# Antibody Fv variants against a bacterial FeoC domain protein

The target is a bacterial transcriptional regulator HTH-type FeoC domain-containing protein.

Target sequence: MILRDIADCLQQQQRMTGRELARQFQTSEDAIDAMIGVWMRKGRVRKVSAGGCSGSCCGQRSEIYYEWQPEGLIGFIQKN

Starting Fv, numbered sequentially along each chain: VH: QVQLQESGPGLVKPSETLSLTCTVSGFSVRKADWHWVRQAPGKGLEWLGVIDRETEKYYNTPFTSRLTISVDTSKNQFSLKLSSVTAADTAVYYCARLYSRPLQHWGQGTLVTVSS VL: EIVLTQSPDFQSVTPKEKVTITCRASQSVSRILHWYQQKPDQSPKLLIKHASTLESGIPSRFSGSGSGTDFTLTINSLEAEDAATYYCQQSLLLPYTFGQGTKLEIK

Backbone model:
Amino acid sequence: MILRDIADCLQQQQRMTGRELARQFQTSEDAIDAMIGVWMRKGRVRKVSAGGCSGSCCGQRSEIYYEWQPEGLIGFIQKN
Amino acid sequence: QVQLQESGPGLVKPSETLSLTCTVSGFSVRKADWHWVRQAPGKGLEWLGVIDRETEKYYNTPFTSRLTISVDTSKNQFSLKLSSVTAADTAVYYCARLYSRPLQHWGQGTLVTVSS
Amino acid sequence: EIVLTQSPDFQSVTPKEKVTITCRASQSVSRILHWYQQKPDQSPKLLIKHASTLESGIPSRFSGSGSGTDFTLTINSLEAEDAATYYCQQSLLLPYTFGQGTKLEIK
């Protein structure tokens, strides 16, 4: 199940960009974001945007990346 | 070789609980994601749900209130319970190992008839 | 939920002819789409994974193509044993979904 494989990958690597995940799982960054939604709702993954503009970016690409959340942090952000 | 075999009652009364067990041979039930799929007579395939290798469960939307999938590691089995059944739940039920390495595996399927 | 719509629902075909079955997804599934063959009273059998990768042991007359929302299964020279129902299936998002099926019969 790709959803479980993505979680295992993030747990091992701790942090990956949406681009890196899309390449590894042979899909689009939007598809990666859609699949990771489950782990974000469970508090297992946090999505972070860096280097981009808020709103419309003016030709500088923002990197979307995903971070695995430690068990204690999961307790802070979201239970279950 | 990896083999999956469904077992359970072939006849269930309306409003009762349908209960099936899939026995896994040649592979540890703890190390894969396990799916249930059904097929009503003359109809297409319908995905019911999965229990992943971390015991997280995901159910198809129509079944979220009625379906339970569980694992018994001591017997190397996983199970399906579907409560409050009606004639619409009459189908062939398959247990399956979908998309993890290595290859896919399907049970042979078992017909469950819901009838008075 | 991602709806997969197959075409045609049914086709009667002469042996050795080329058969094309299509699957259209309600939203992009990238290449995470698979094709199954199911013969009467049997479990589904995987033919093609990830749109175009032939599963081990499947005859080379079967091929798949497509990405995004539009996918095609092709049988280049139909054999009598290919009489079956064919399903597409996506595994990008939960719940997993199947197309409604395409039944092929031999004339």

Every structure and binding outcome here comes from a computed prediction, and none from a measurement.

## 1. VH Arg30Ser

With VH Arg30Ser, the complex is predicted to form about as readily as before. Neither arginine nor serine makes a steady contact with the target from this CDR-H1 position, which probably explains why losing the charge matters so little. The starting Fv remains the parent sequence.

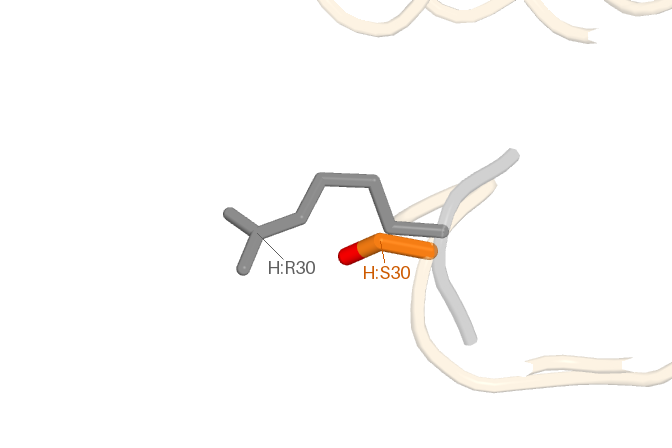
VH Arg30Ser, with the old side chain gray and the new one orange; target residues, blue in close-ups, are too distant to be drawn here. In every panel, a dashed line is a polar contact in that particular model; the text counts only contacts that most of the models share.

## 2. VH Arg53Phe

The prediction makes VH Arg53Phe a heavy loss for binding. In CDR-H2, the arginine lies against target Arg4 and forms salt bridges with target Asp5 and Asp8. Phenylalanine has no charge to offer these acidic helix residues, a likely reason for the drop, although the variant cannot be placed reliably on the target. The parent sequence keeps its arginine.

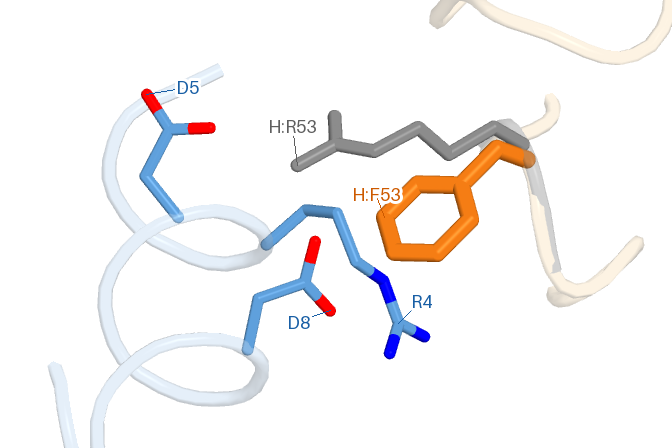
VH Arg53Phe overlaid on the parent's pose, with target Arg4, Asp5 and Asp8.

## 3. VL Leu92Val

When VL Leu92Val goes into the binder, predicted affinity falls. The CDR-L3 leucine rests against target Ala31 and Met35, whereas valine reaches only Met35. Both side chains are hydrophobic, so the shorter reach of valine is the probable cost. The mutation is dropped.

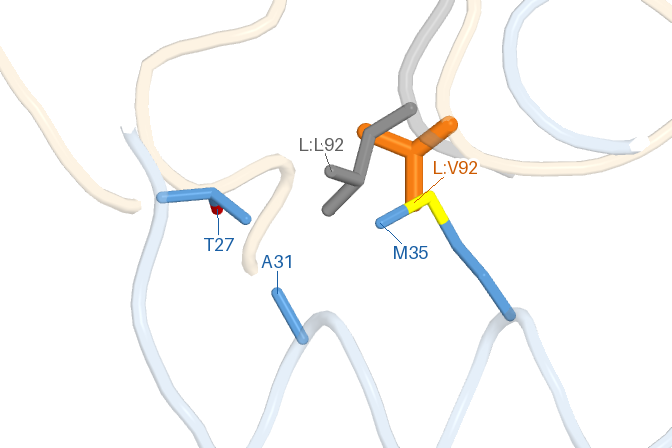
VL Leu92Val beside target Thr27, Ala31 and Met35.

## 4. VH Asp33Glu/Arg53His/Glu54Trp

The VH Asp33Glu/Arg53His/Glu54Trp candidate is predicted to perform far worse than the parent sequence. In the parent, VH Asp33 sits against target Met1 and hydrogen-bonds to its backbone. VH Arg53 and Glu54 touch target Arg4, and the VH arginine pairs with target Asp5 and Asp8.

The candidate has no dependable bound structure. A mostly neutral histidine would probably lose the salt bridges, but its effect cannot be separated from the others. None is kept.

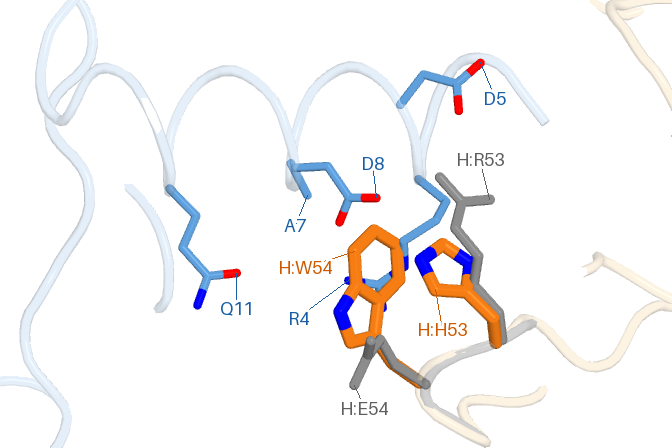
VH Arg53His/Glu54Trp overlaid on the parent's pose, near target Arg4, Asp5, Asp8 and Gln11.

## 5. VH Tyr99Trp

If the binder takes VH Tyr99Trp, the complex is expected to form about as readily. Either aromatic ring only grazes target Met1 from this CDR-H3 position, so the larger one seems to add little. Elsewhere, VL Leu94 loses its contact with target Met1. The parent sequence is unchanged.

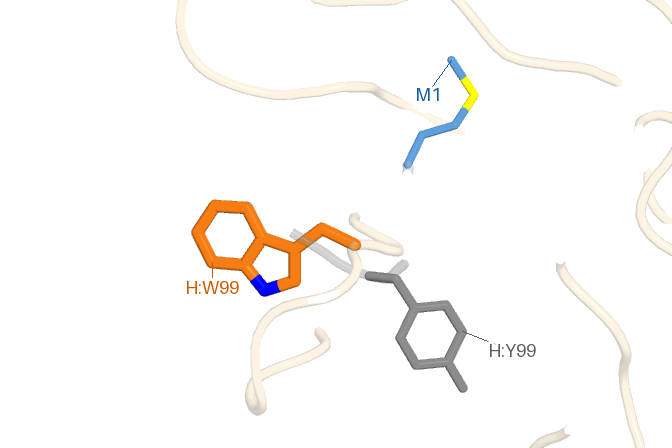
VH Tyr99Trp beside target Met1.

## 6. VH Asp33Glu/Asp52Gln/VL Leu92Phe

VH Asp33Glu/Asp52Gln/VL Leu92Phe counts as a major setback for predicted binding. It alters the VH Asp33 that hydrogen-bonds to target Met1, the VH Asp52 that forms a salt bridge with target Arg4, and the VL Leu92 that covers target Ala31 and Met35.

The new contacts are unknown because the modelled complex is too uncertain. A longer acid, a lost charge or a bulky ring could each be responsible. The parent sequence stands.

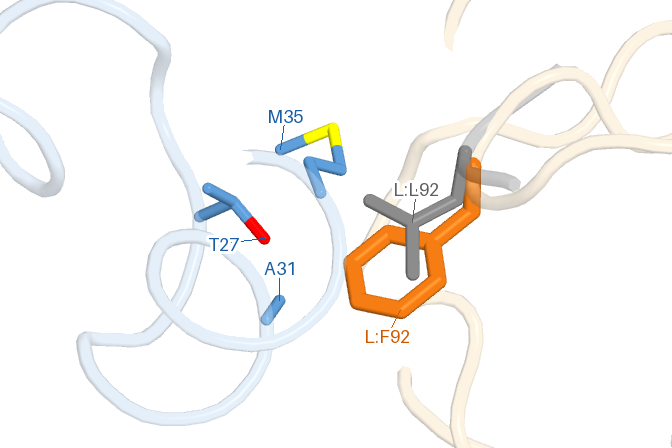
VL Leu92Phe overlaid on the parent's pose, with target Thr27, Ala31 and Met35.

## 7. VH Leu98Glu

Putting VH Leu98Glu into the binder raises predicted affinity. The CDR-H3 leucine has no stable target contact, while glutamate settles against target Met1. Since that residue begins the modelled chain, an acid may suit its exposed backbone and amino terminus.

The gain comes even though VL Leu92 lets go of target Ala31 and VL Leu93 of target Ala34. This candidate becomes the parent sequence.

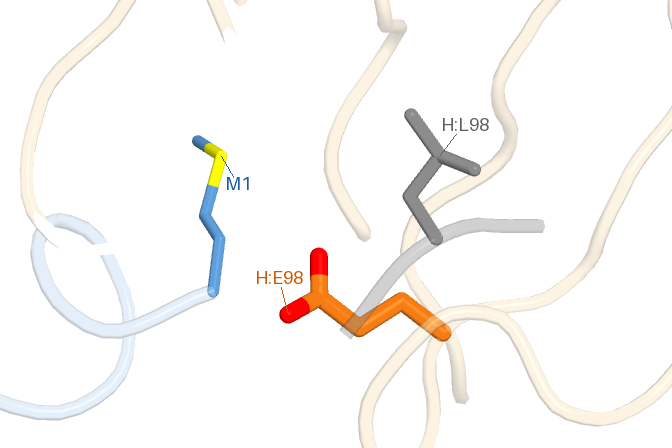
VH Leu98Glu beside target Met1.

## 8. VH Asp33Leu/Glu54Asp/Tyr58Pro

Against the target, VH Asp33Leu/Glu54Asp/Tyr58Pro is computed to do much worse than the parent sequence. The original residues engage the start of the target: VH Asp33 bonds to the Met1 backbone, VH Glu54 touches Arg4, and VH Tyr58 lies against Met1 and Leu3.

No trustworthy binding geometry emerges. A leucine side chain cannot hydrogen-bond, and proline removes an aromatic surface and may distort CDR-H2, though neither effect is isolated. The set is discarded.

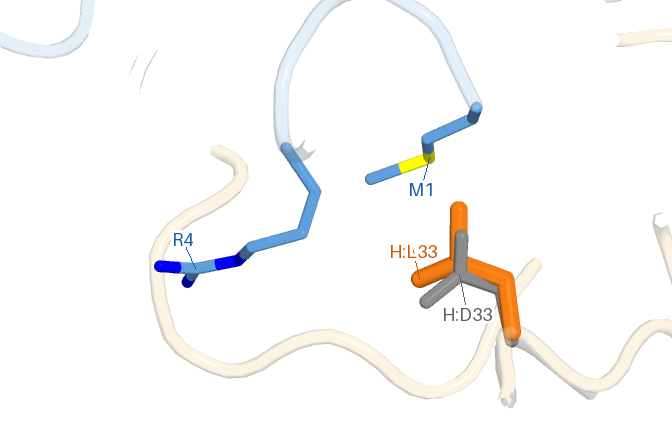
VH Asp33Leu overlaid on the parent's pose, with target Met1 and Arg4.

## 9. VH Ala32Ser/Tyr58Phe/VL Leu94Ala

With VH Ala32Ser/Tyr58Phe/VL Leu94Ala, the complex is predicted to form more readily. VH Phe58 keeps the tyrosine's contacts with target Met1 and Leu3 and also reaches target Val38 and Lys42, perhaps because a ring without a hydroxyl fits this largely nonpolar patch better. VH position 32 has no steady contact either way, and VL Ala94 gives up the leucine's packing against target Met1 and Leu3.

Elsewhere, VH Arg101 gains contact with target Ile2 and a salt bridge to target Asp5, while the packing of VH Asp52 shifts from target Met1 to Arg4. No single mutation can be credited, and all three enter the parent sequence.

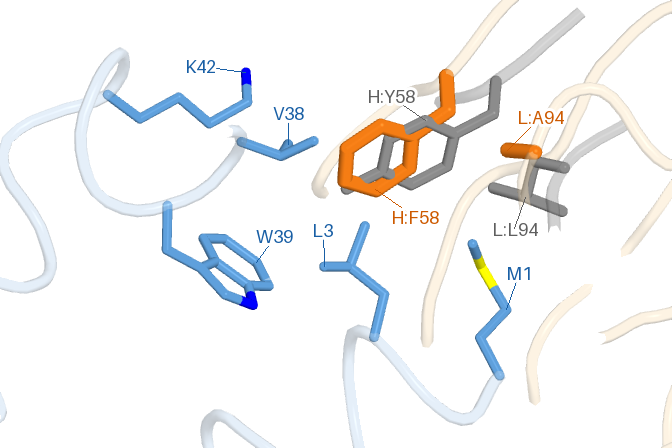
VH Tyr58Phe/VL Leu94Ala with target Met1, Leu3, Val38, Trp39 and Lys42.

## 10. VH Ser32Gly/Glu98Leu/Arg101Tyr

VH Ser32Gly/Glu98Leu/Arg101Tyr rates as a large loss for predicted binding. In the parent, VH Glu98 touches target Met1 and hydrogen-bonds to its backbone, and VH Arg101 engages target Ile2 and Asp5. Neither replacement holds a target contact, and VH position 32 still has none.

VH Tyr99 gains a backbone hydrogen bond with target Met1 and VL Leu92 picks up target Met35, while VL Ser30 stops packing against target Thr27. The gains apparently fail to offset the loss of the charged CDR-H3 residues. The parent sequence is retained.

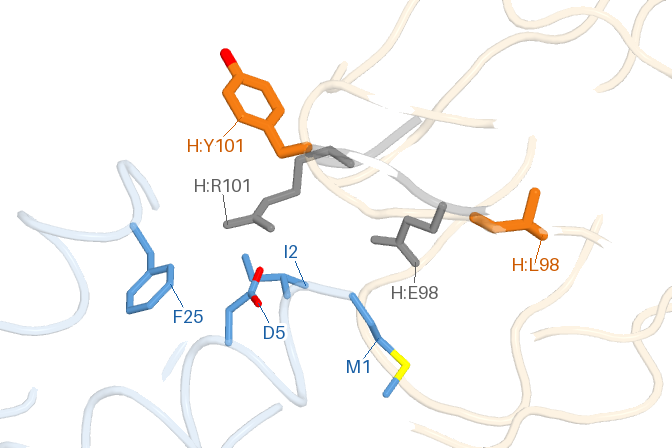
VH Glu98Leu/Arg101Tyr with target Met1, Ile2, Asp5 and Phe25.

## 11. VL Ala94Leu

When VL Ala94Leu is introduced, predicted affinity rises. Alanine makes no steady contact, whereas leucine reaches target Met1, plausibly giving its hydrophobic side chain more cover. VH Asp52 also regains contact with that methionine.

This suggests that candidate 9 improves through one or both of its VH mutations, in spite of the VL alanine. Leucine returns to the parent sequence.

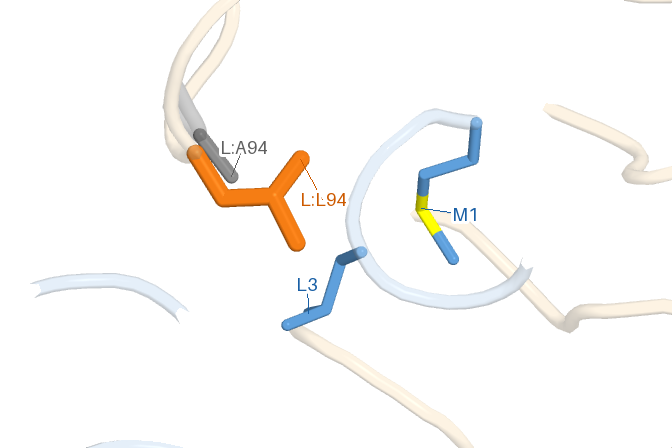
VL Ala94Leu beside target Met1 and Leu3.

## 12. VH Glu54Tyr/Phe58Tyr/VL Leu94Ala

The VH Glu54Tyr/Phe58Tyr/VL Leu94Ala candidate is predicted to fare far worse than the parent sequence. VH Tyr54 preserves the contact with target Arg4 and adds packing and a hydrogen bond to target Asp8. However, VH Tyr58 retains only target Met1 and Leu3, losing the phenylalanine's contacts with target Val38, Trp39 and Lys42.

VL position 94 and VH Asp52 both lose target Met1, and VL Leu92 loses target Ala31. The lost packing probably outweighs the new hydrogen bond, though the effect of VH Glu54Tyr alone is unknown. Nothing is carried forward.

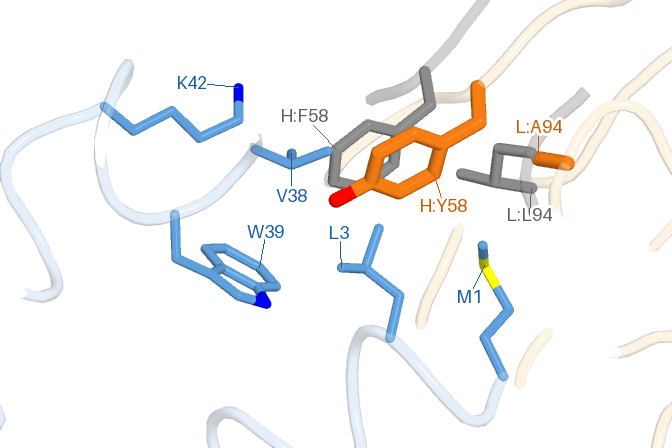
VH Phe58Tyr/VL Leu94Ala with target Met1, Leu3, Val38, Trp39 and Lys42.

## 13. VH Glu98Leu

If the binder undergoes VH Glu98Leu, the complex is expected to form less readily. Leucine loses both the packing against target Met1 and the hydrogen bond to its backbone. VH Arg101 also releases target Ile2 and Asp5, VH Asp52 leaves target Met1, and VH Glu54 comes near the like charge of target Asp8.

New contacts from VL Leu92 to target Met35 and VL Leu94 to target Leu3 do not appear to compensate. The glutamate may help position its neighbours as well as bind directly, and it stays in the parent sequence.

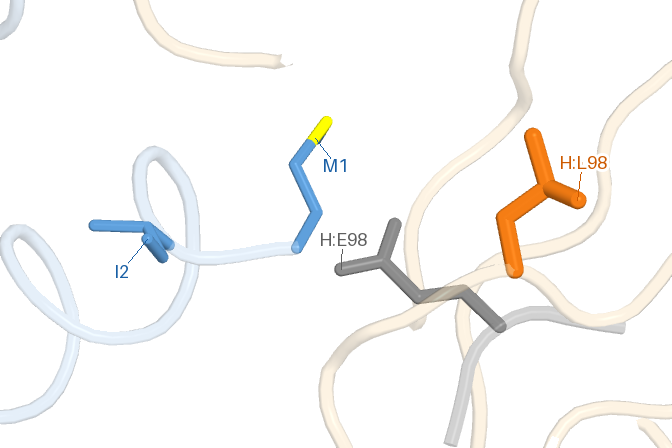
VH Glu98Leu beside target Met1 and Ile2.

## 14. VH Asp33Pro/Arg101Ser/VL Ser91Gly

The prediction marks VH Asp33Pro/Arg101Ser/VL Ser91Gly as a severe loss for binding. It removes the VH Asp33 side chain that bonds to target Met1 and the VH Arg101 side chain that meets target Ile2 and Asp5. VL Ser91 only brushes target Ile2.

The variant's placement is unresolved, so lost polar contacts and altered loop shapes are only possible explanations. The candidate is set aside.

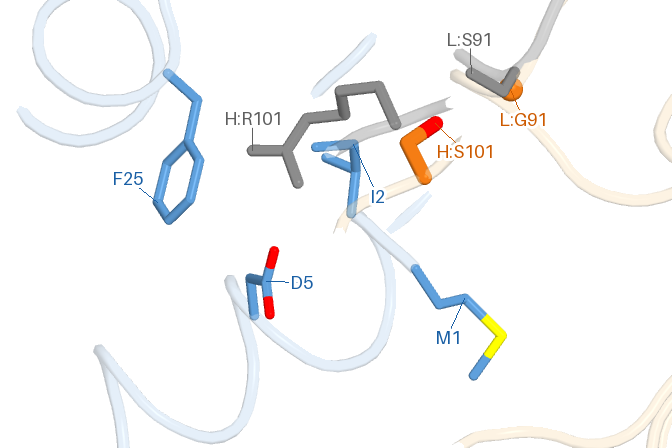
VH Arg101Ser/VL Ser91Gly overlaid on the parent's pose, with target Met1, Ile2, Asp5 and Phe25.

## 15. VH Val50Met/Glu98Tyr/VL Leu94Phe

With VH Val50Met/Glu98Tyr/VL Leu94Phe in the binder, predicted affinity falls sharply. Each original residue touches target Met1, and VH Glu98 also bonds to its backbone. Larger side chains may crowd this site, and tyrosine removes the negative charge, but there is no reliable model of the complex to confirm either cause. The parent sequence is unchanged.

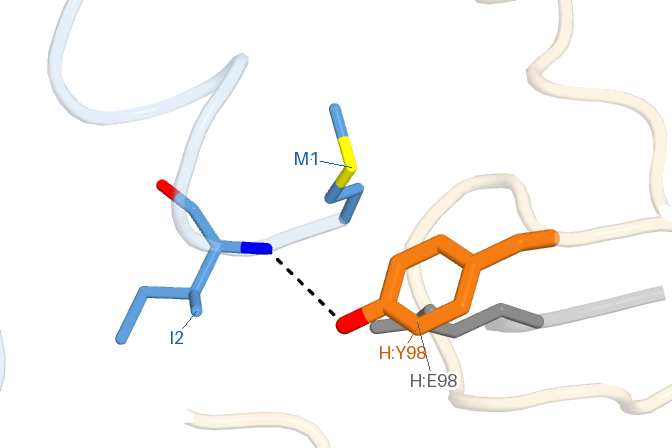
VH Glu98Tyr overlaid on the parent's pose, with target Met1 and Ile2.

## The best design and what the target favors

Candidate 11 is the best overall and is predicted to bind far better than the starting Fv, with a confidently modelled interface. It carries VH Ala32Ser/Tyr58Phe/Leu98Glu and the starting VL.

Final sequence: VH: QVQLQESGPGLVKPSETLSLTCTVSGFSVRKSDWHWVRQAPGKGLEWLGVIDRETEKFYNTPFTSRLTISVDTSKNQFSLKLSSVTAADTAVYYCAREYSRPLQHWGQGTLVTVSS VL: EIVLTQSPDFQSVTPKEKVTITCRASQSVSRILHWYQQKPDQSPKLLIKHASTLESGIPSRFSGSGSGTDFTLTINSLEAEDAATYYCQQSLLLPYTFGQGTKLEIK

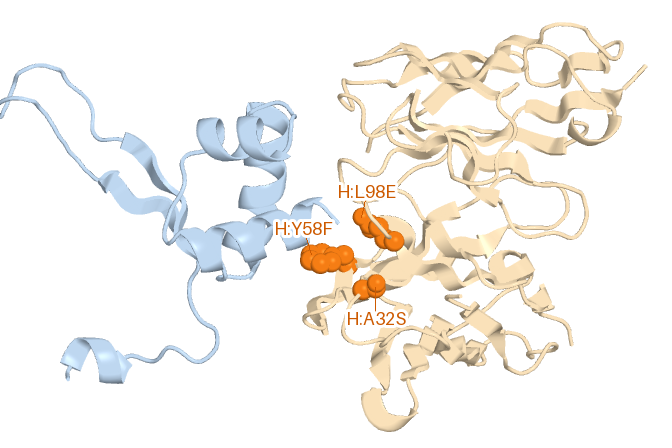
The whole final complex, with the target pale blue, the binder pale orange and the side chains that differ from the start as orange spheres.

The predictions favor a binder that surrounds target Met1. Acids at VH 33 and 98 hydrogen-bond to its backbone, while VH Val50, VH Phe58 and VL Leu94 supply hydrophobic contact. Single mutations support VH Glu98 and VL Leu94. Phenylalanine at VH 58 also reaches target Val38, Trp39 and Lys42, although it is compared with tyrosine only alongside other mutations.

Around this centre, the models favor complementary charges. VH Arg53 pairs with target Asp5 and Asp8, VH Arg101 with target Asp5, VH Asp52 with target Arg4, and VH Glu56 with target Lys42 and Arg44. Of these binder residues, only VH Arg53 is tested alone. VL adds mostly nonpolar contact, with Ile32 against target Ile2, Leu92 against target Thr27 and Ala31, and Leu93 against target Met35.

The predictions argue against phenylalanine at VH 53, leucine at VH 98, and shorter side chains at VL 92 or 94. They also disfavor combinations that replace VH Asp33 or Arg101, or that put several bulkier residues around target Met1.